Mutating a minibinder against a Laroyevirus pyrophosphohydrolase

The target was a pyrophosphohydrolase from Laroyevirus, possibly a single domain of it: MRFIEYQDEVVQYDADAVPAEATDRPLWQAAIGLGATTGDVLNEVLAADARGGIDDVVGEDMVRSLGATLRQVSRIASILGVSLDEVAATDMTAMRDDVG

The starting binder, which served as the first template: HRYAALLRAALQFLEAFKDMKASPDAPEDLRDEIDREIERYIRIIDGLLDQLEAAGISDDEFDDEEREIIASARRVRAEYA

The predicted pose of the binder on its target:
Amino acid sequence: MRFIEYQDEVVQYDADAVPAEATDRPLWQAAIGLGATTGDVLNEVLAADARGGIDDVVGEDMVRSLGATLRQVSRIASILGVSLDEVAATDMTAMRDDVG
Amino acid sequence: HRYAALLRAALQFLEAFKDMKASPDAPEDLRDEIDREIERYIRIIDGLLDQLEAAGISDDEFDDEEREIIASARRVRAEYA
Repeated sequence: MRFIEYQDEVVQYDADAVPAEATDRPLWQAAIGLGATTGDVLNEVLAADARGGIDDVVGEDMVRSLGATLRQVSRIASILGVSLDEVAATDMTAMRDDVG
Repeated sequence: HRYAALLRAALQFLEAFKDMKASPDAPEDLRDEIDREIERYIRIIDGLLDQLEAAGISDDEFDDEEREIIASARRVRAEYA
């Protein structure tokens, strides 16, 4: 799946959402969601450390949390009117300027 | 050190959510979500401190910046106990 296809699917998913879950501040909501899904990743790192590594359970949870994080990034990008490809390209430029 | 890096990240997110809550522009319909995230990050910090303490790591293993991060995390736990 390409980023443009994924981003379109997230937009369609949100357009089909029940109106009672809608907000008039979608940027605030997506930013809060990004913090929430990042917190899930942090908890999963702690769980992996407690188990001595990433087992199948932690690995599945991590992939799910990464997907939810990507969904929030995609929502913010769409609100800004930029594609995920543009977001990635901007970061590639930043990494090159860091000589990294 | 790994614990200091995780605490730094958790403290940064906690502070961001506290700033969102304090904003006069904070949406009323998202107030509960912001509060829930503040509580989540306080619990993350508490759990990280528990693991750090259980590991028995000496303060000598942290540099000055890392010790300040840990001290900040301990103040958070004490404030929201």

Every structure and binding outcome here was computed rather than measured.

The first design was Phe17Trp + Glu37Gln. Phe17, in the binder's first helix, had packed against target Ile32 and Gly35, and Glu37, in its second, against target Ala36. By the model's reckoning, this variant was a weaker binder than the template. No reliable pose emerged, and neither mutation could be singled out.

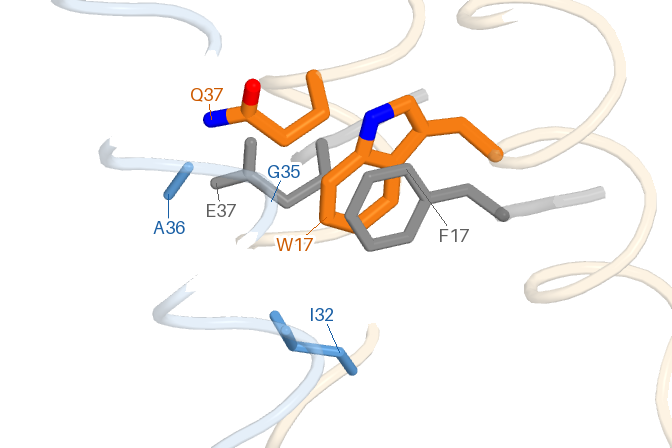
Phe17Trp + Glu37Gln near target Ile32, Gly35 and Ala36, with old side chains gray, new ones orange and target residues blue. Dashes in these pictures mark polar contacts in a single prediction; the text goes by what most predictions agree on, which may be fewer bonds.

Glu37Pro changed only the residue facing target Ala36. Its predicted effect was to weaken binding. The pose was uncertain, but proline lacks a backbone amide hydrogen and may have distorted the second helix.

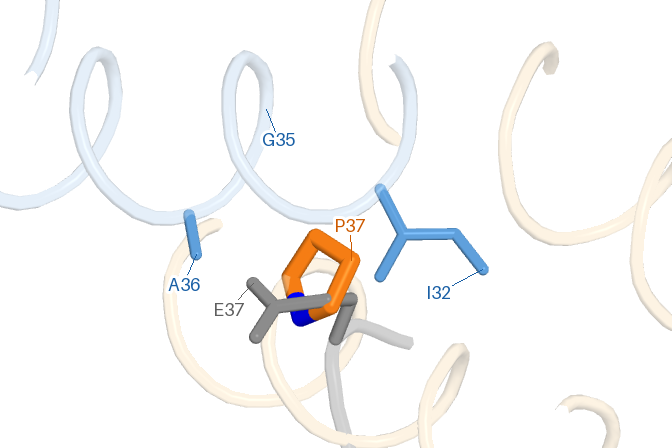
Glu37Pro near target Ile32, Gly35 and Ala36.

In Arg2Thr + Glu33Met + Arg40Leu, the two arginines had formed salt bridges with target Asp49 and Asp40 respectively, while Glu33 had grazed target Gln29 and Ile32. Introduced into the binder, these mutations compromised the computed affinity. No dependable pose was found, though removing two charge pairs at once may have contributed.

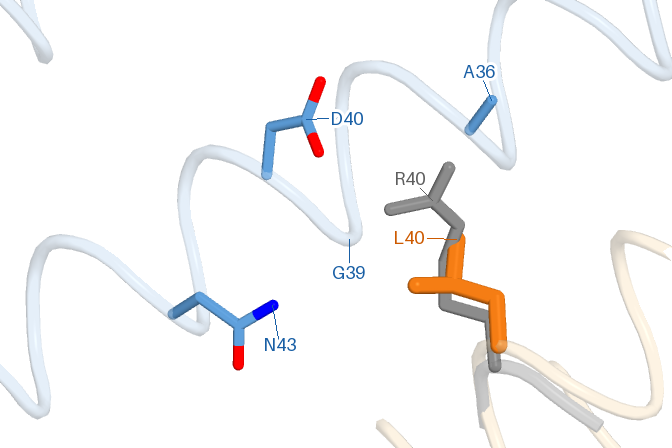
Arg40Leu near target Ala36, Gly39, Asp40 and Asn43.

Leu48Ile + Gln51Arg altered the far end of the second helix, where Leu48 had packed on target Leu46 and Gln51 had only brushed it. The prediction placed this design far above the template. Ile48 kept the leucine contact, while Arg51 lay against target Asp49 and Ala50, forming a salt bridge with the aspartate and a hydrogen bond to its backbone. Binder Tyr3 also gained a hydrogen bond to target Asp49, and binder Leu6 met target Val45, although two hydrogen bonds around the binder's loop disappeared. The new charge pair was a plausible cause, but it was not tested alone. This design became the template.

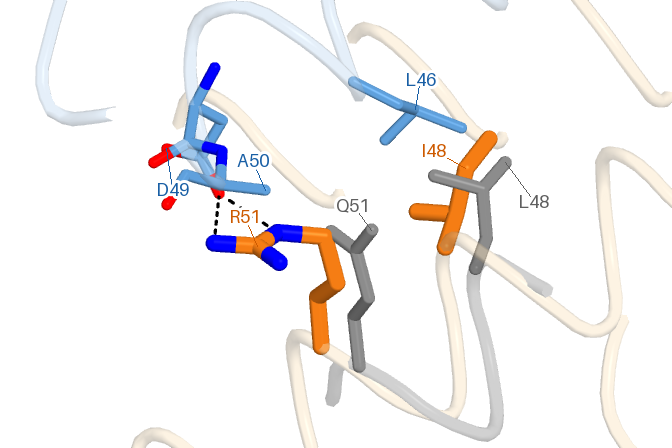
Leu48Ile + Gln51Arg near target Leu46, Asp49 and Ala50.

Next came Arg8Thr + Arg40Phe + Leu52Gln. Of the old residues, only Arg40 had steadily touched the target, packing on Gly39 and Asp40, pairing with the latter's charge and hydrogen bonding to the Ala36 backbone. Modelled binding strength was higher than for the template. Phe40 covered target Ala36, Gly39 and Asp40, while Thr8 and Gln52 made no lasting contact. A flat ring over small residues may have outweighed the lost salt bridge, though the other mutations could have helped indirectly. All three were carried forward.

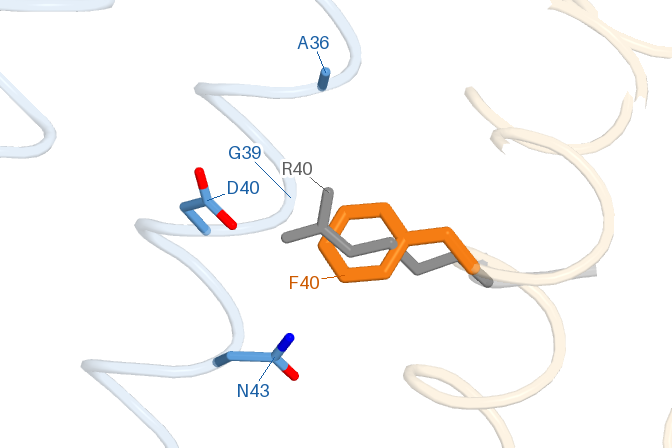
Arg40Phe near target Ala36, Gly39, Asp40 and Asn43.

Phe17Arg + Ile44Leu + Arg51Glu replaced the ring on target Ile32 and Gly35, the isoleucine on target Gly39, Leu42 and Asn43, and the arginine paired with target Asp49. The model rated this variant a far weaker binder than the template. It had no trustworthy pose. A charge on a nonpolar patch and an acid facing an acid were both possible liabilities.

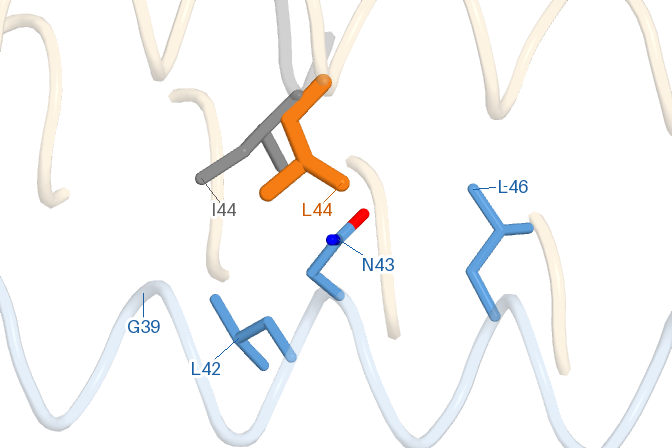
Ile44Leu near target Gly39, Leu42, Asn43 and Leu46.

Pro27Trp + Glu37Trp changed a loop proline that had rested on target Arg25 and Trp28, along with the glutamate on target Ala36. What the pair did to predicted binding was weaken it greatly. With no pose to rely on, crowding by either large ring remained conjecture.

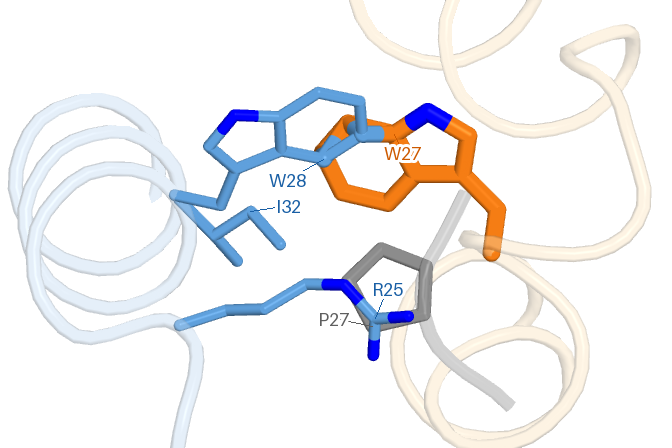
Pro27Trp near target Arg25, Trp28 and Ile32.

Phe17Ser shortened the side chain that had covered target Ile32 and Gly35. Introduced alone, it gave a severely compromised computed affinity. Ser17 made no steady contact with the target, and neighbors shifted, with binder Phe13 leaving target Gly35 and binder Ile44 leaving target Leu42. The phenyl ring probably supplied nonpolar packing that also kept the surrounding interface seated.

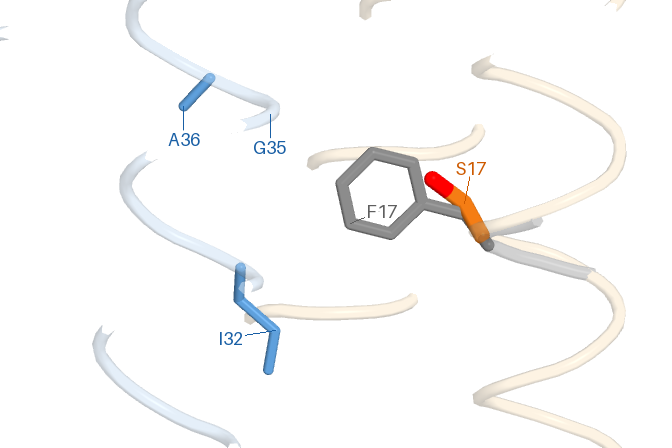
Phe17Ser near target Ile32, Gly35 and Ala36.

Glu37Met returned to the glutamate packed on target Ala36. The calculation put it above the template. Met37 touched the same alanine, so no new partner explained the gain. A flexible, helix-compatible, nonpolar chain presumably suited that methyl group better than a carboxylate did. The mutation joined the template.

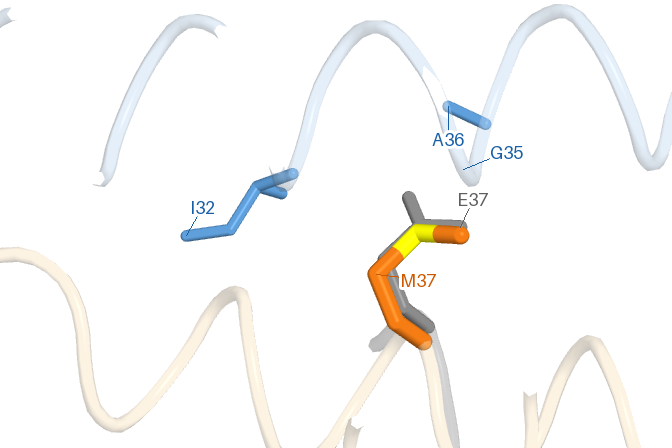
Glu37Met near target Ile32, Gly35 and Ala36.

In Ser23Thr + Tyr41Val, the loop serine had just reached target Trp28, whereas Tyr41, in the second helix, had packed on target Gly35 and Gly39 and hydrogen bonded to both backbones. Predicted binding strength was far lower than for the template. The pose was unresolved. Valine could offer neither ring nor hydroxyl, although its effect was not isolated.

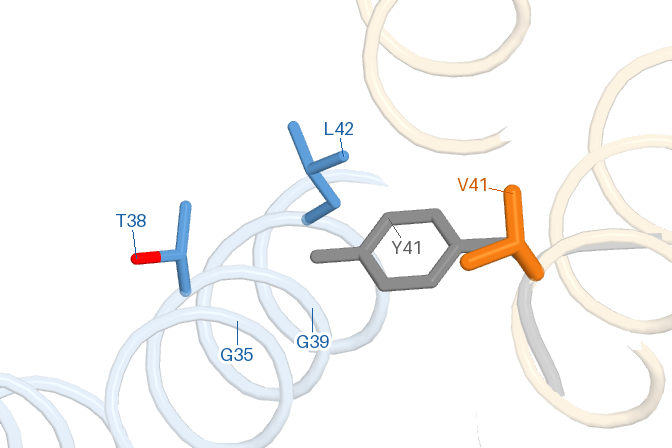
Tyr41Val near target Gly35, Thr38, Gly39 and Leu42.

Tyr41His changed only that tyrosine over the two target glycines. By the model's estimate, the variant was a much weaker binder than the template. His41 retained a hydrogen bond to target Gly35 but lost the other bond and the packing. Glycines leave a helix backbone exposed, and tyrosine's larger ring and hydroxyl apparently fitted this shallow surface better.

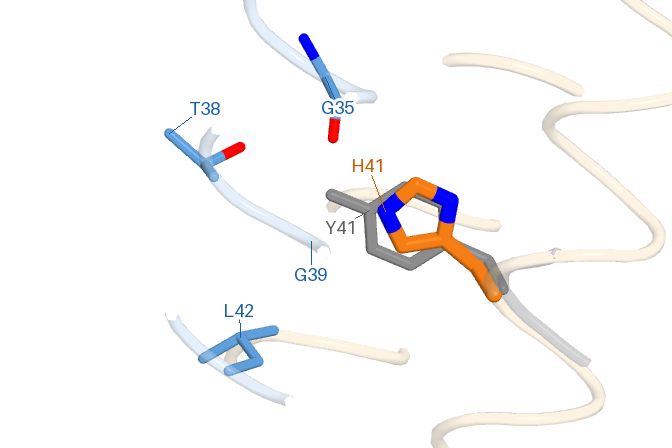
Tyr41His near target Gly35, Thr38, Gly39 and Leu42.

Arg2Ala + Asp25Val + Asp29Glu followed. Binder Arg2 and Asp29 had formed salt bridges with target Asp49 and Arg25 respectively, and binder Asp25 had skimmed target Trp28. The combined effect was to weaken modelled binding sharply. Ala2 lost contact, Glu29 sat near the like-charged target Asp24, and binder Leu30 left target Arg25. Val25 gained a backbone hydrogen bond to that arginine, which was seemingly too little to offset two lost salt bridges.

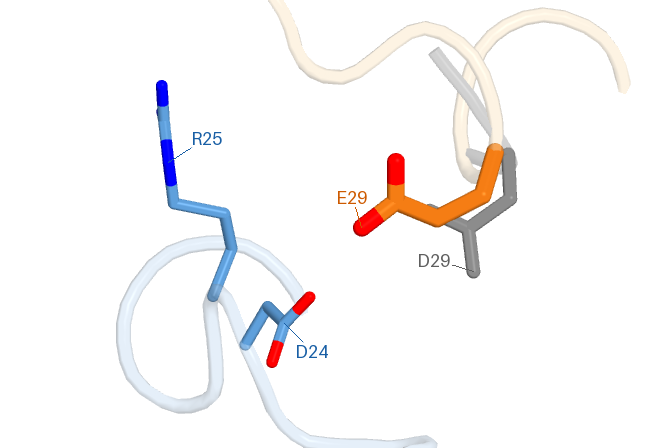
Asp29Glu near target Asp24 and Arg25.

Phe13Trp + Asp25Gln + Tyr41Arg replaced the first-helix ring on target Gly35 and Thr38, the loop residue beside target Trp28, and the tyrosine on the target's glycines. Together they greatly reduced the expected affinity. Trp13 packed on target Leu34 and Gly35, and Gln25 remained marginal. Arg41 hydrogen bonded to target Gly35 and Thr38 without the tyrosine's packing, suggesting again that polar bonds alone did not suffice there, though Trp13 may also have cost something.

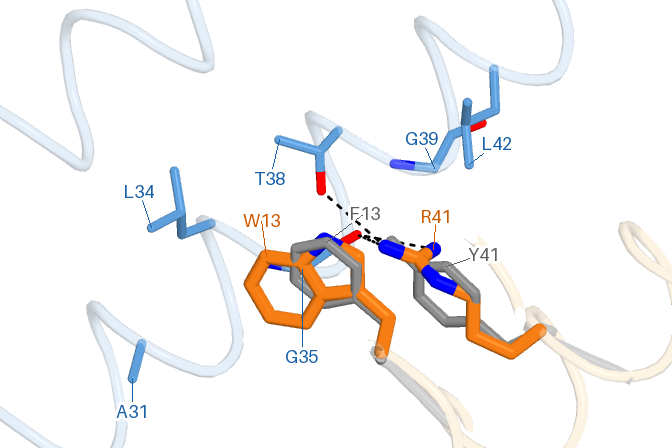
Phe13Trp + Tyr41Arg near target Leu34, Gly35, Thr38 and Gly39.

Phe40His exchanged the ring now lying over target Ala36 and Gly39. The prediction ranked it far below the template. His40 still packed on the glycine but met the alanine through a backbone hydrogen bond instead. As with the original arginine, a polar bond here appeared less valuable than a broad nonpolar face.

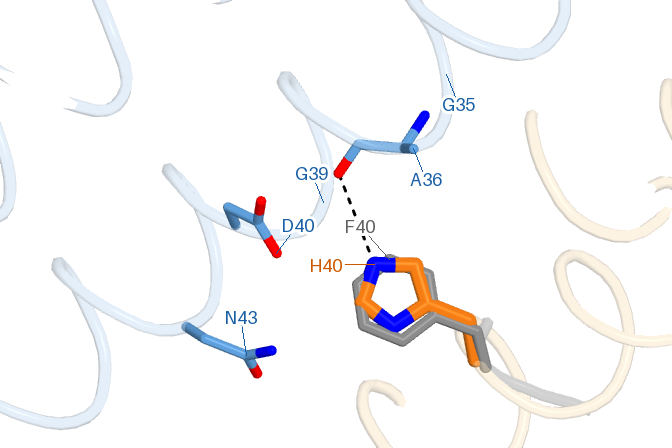
Phe40His near target Ala36, Gly39 and Asp40.

Ile34Asn altered a second-helix residue that had packed on target Trp28 and Ile32. Computed binding strength was lower than for the template. Asn34 scarcely reached the target's isoleucine, and binder Leu30 lost target Arg25. A polar amide was probably a poor partner for this hydrophobic patch.

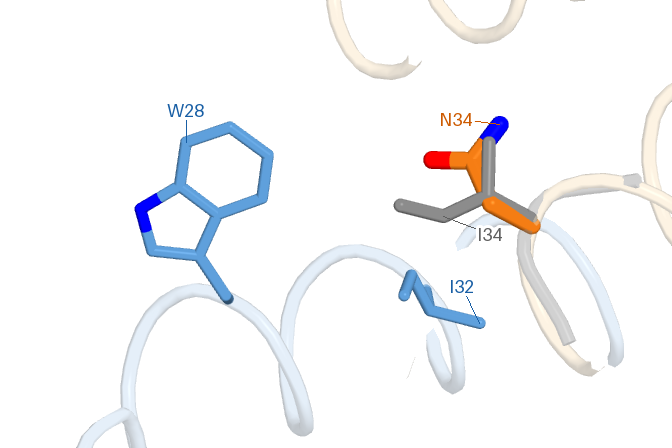
Ile34Asn near target Trp28 and Ile32.

Phe13Arg + Asp29Glu replaced the ring on target Gly35 and Thr38 and the aspartate paired with target Arg25. In the model, this variant bound far more weakly than the template. Arg13 made only glancing contact with target Thr38, and Glu29 hydrogen bonded to target Thr23 in place of the salt bridge. Binder Leu30 again left target Arg25. Lost packing, lost charge pairing or both could have been responsible.

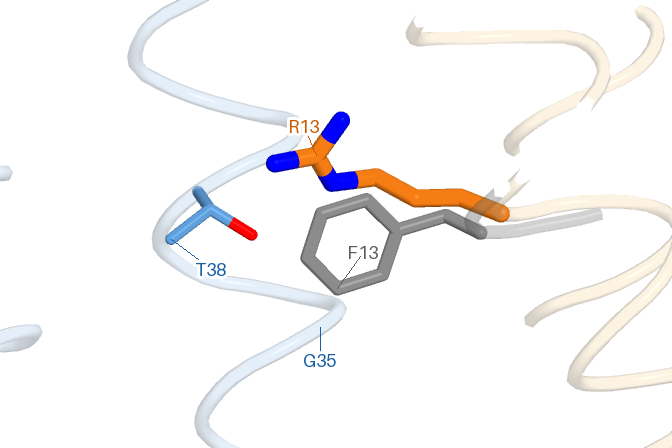
Phe13Arg near target Gly35 and Thr38.

In Met20Phe + Gly47Ala, the first-helix methionine had packed on target Trp28 and Ile32, and the second-helix glycine had lightly touched target Leu46. The pair was predicted to weaken binding. Phe20 kept both partners and added target Ala31, while Ala47 stayed peripheral, so the contacts did not explain the decline.

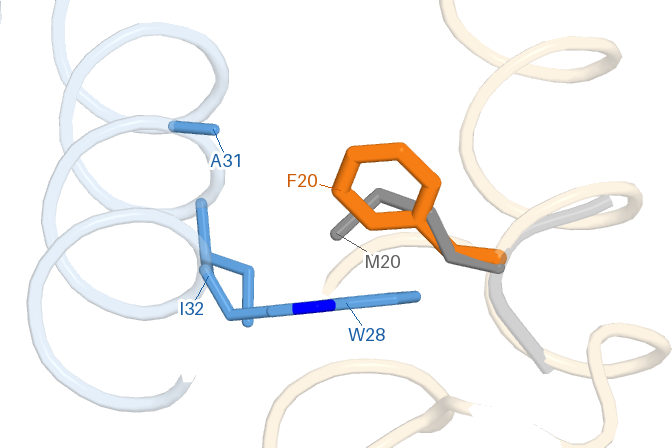
Met20Phe near target Trp28, Ala31 and Ile32.

Ser23Phe enlarged the loop residue at the edge of target Trp28. Introduced into the binder, it lowered the modelled affinity. Phe23 packed on the tryptophan, but binder Asp29 and Leu30 lost their contacts with target Arg25. Despite new hydrogen bonds from binder Asp25 and Asp29, the ring may have disturbed more than it added.

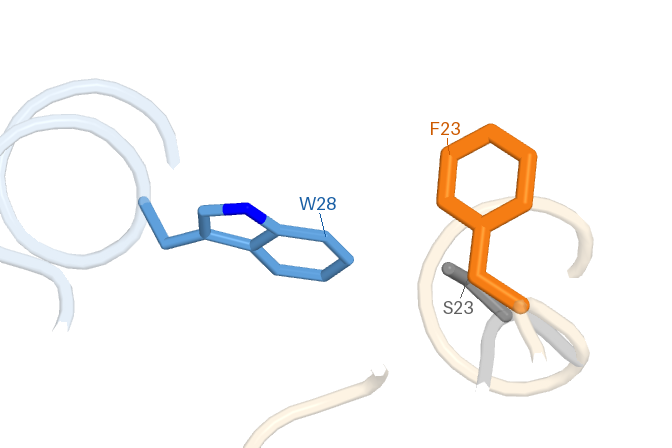
Ser23Phe near target Trp28.

The best design overall was therefore the template carrying Arg8Thr + Glu37Met + Arg40Phe + Leu48Ile + Gln51Arg + Leu52Gln. It had a confidently modelled interface and was predicted to bind far better than the starting binder.

Its sequence was: HRYAALLTAALQFLEAFKDMKASPDAPEDLRDEIDRMIEFYIRIIDGILDRQEAAGISDDEFDDEEREIIASARRVRAEYA

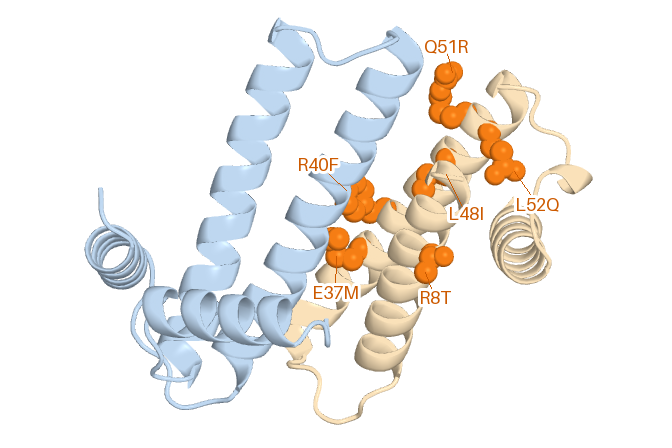
The final complex, with the target pale blue, the binder pale orange and side chains that differ from the start shown as orange spheres.

The predictions favored a nonpolar, largely aromatic center against the target's small Gly35, Ala36 and Gly39. Single mutations supported binder Phe17, Phe40 and Tyr41 most strongly, with Met37 preferred to glutamate and Phe13 packing alongside. On either side, binder Met20, Leu30 and Ile34 covered target Trp28 and Ile32, while binder Ile44 and Ile48 met target Leu42 and Leu46. At the ends, the favored design paired opposite charges, with binder Arg2 and Arg51 at target Asp49 and binder Asp29 at target Arg25, although these were never varied alone. The predictions argued against small or more polar replacements for the central rings, a polar side chain at binder position 34, proline at 37, and a bulky ring at loop position 23.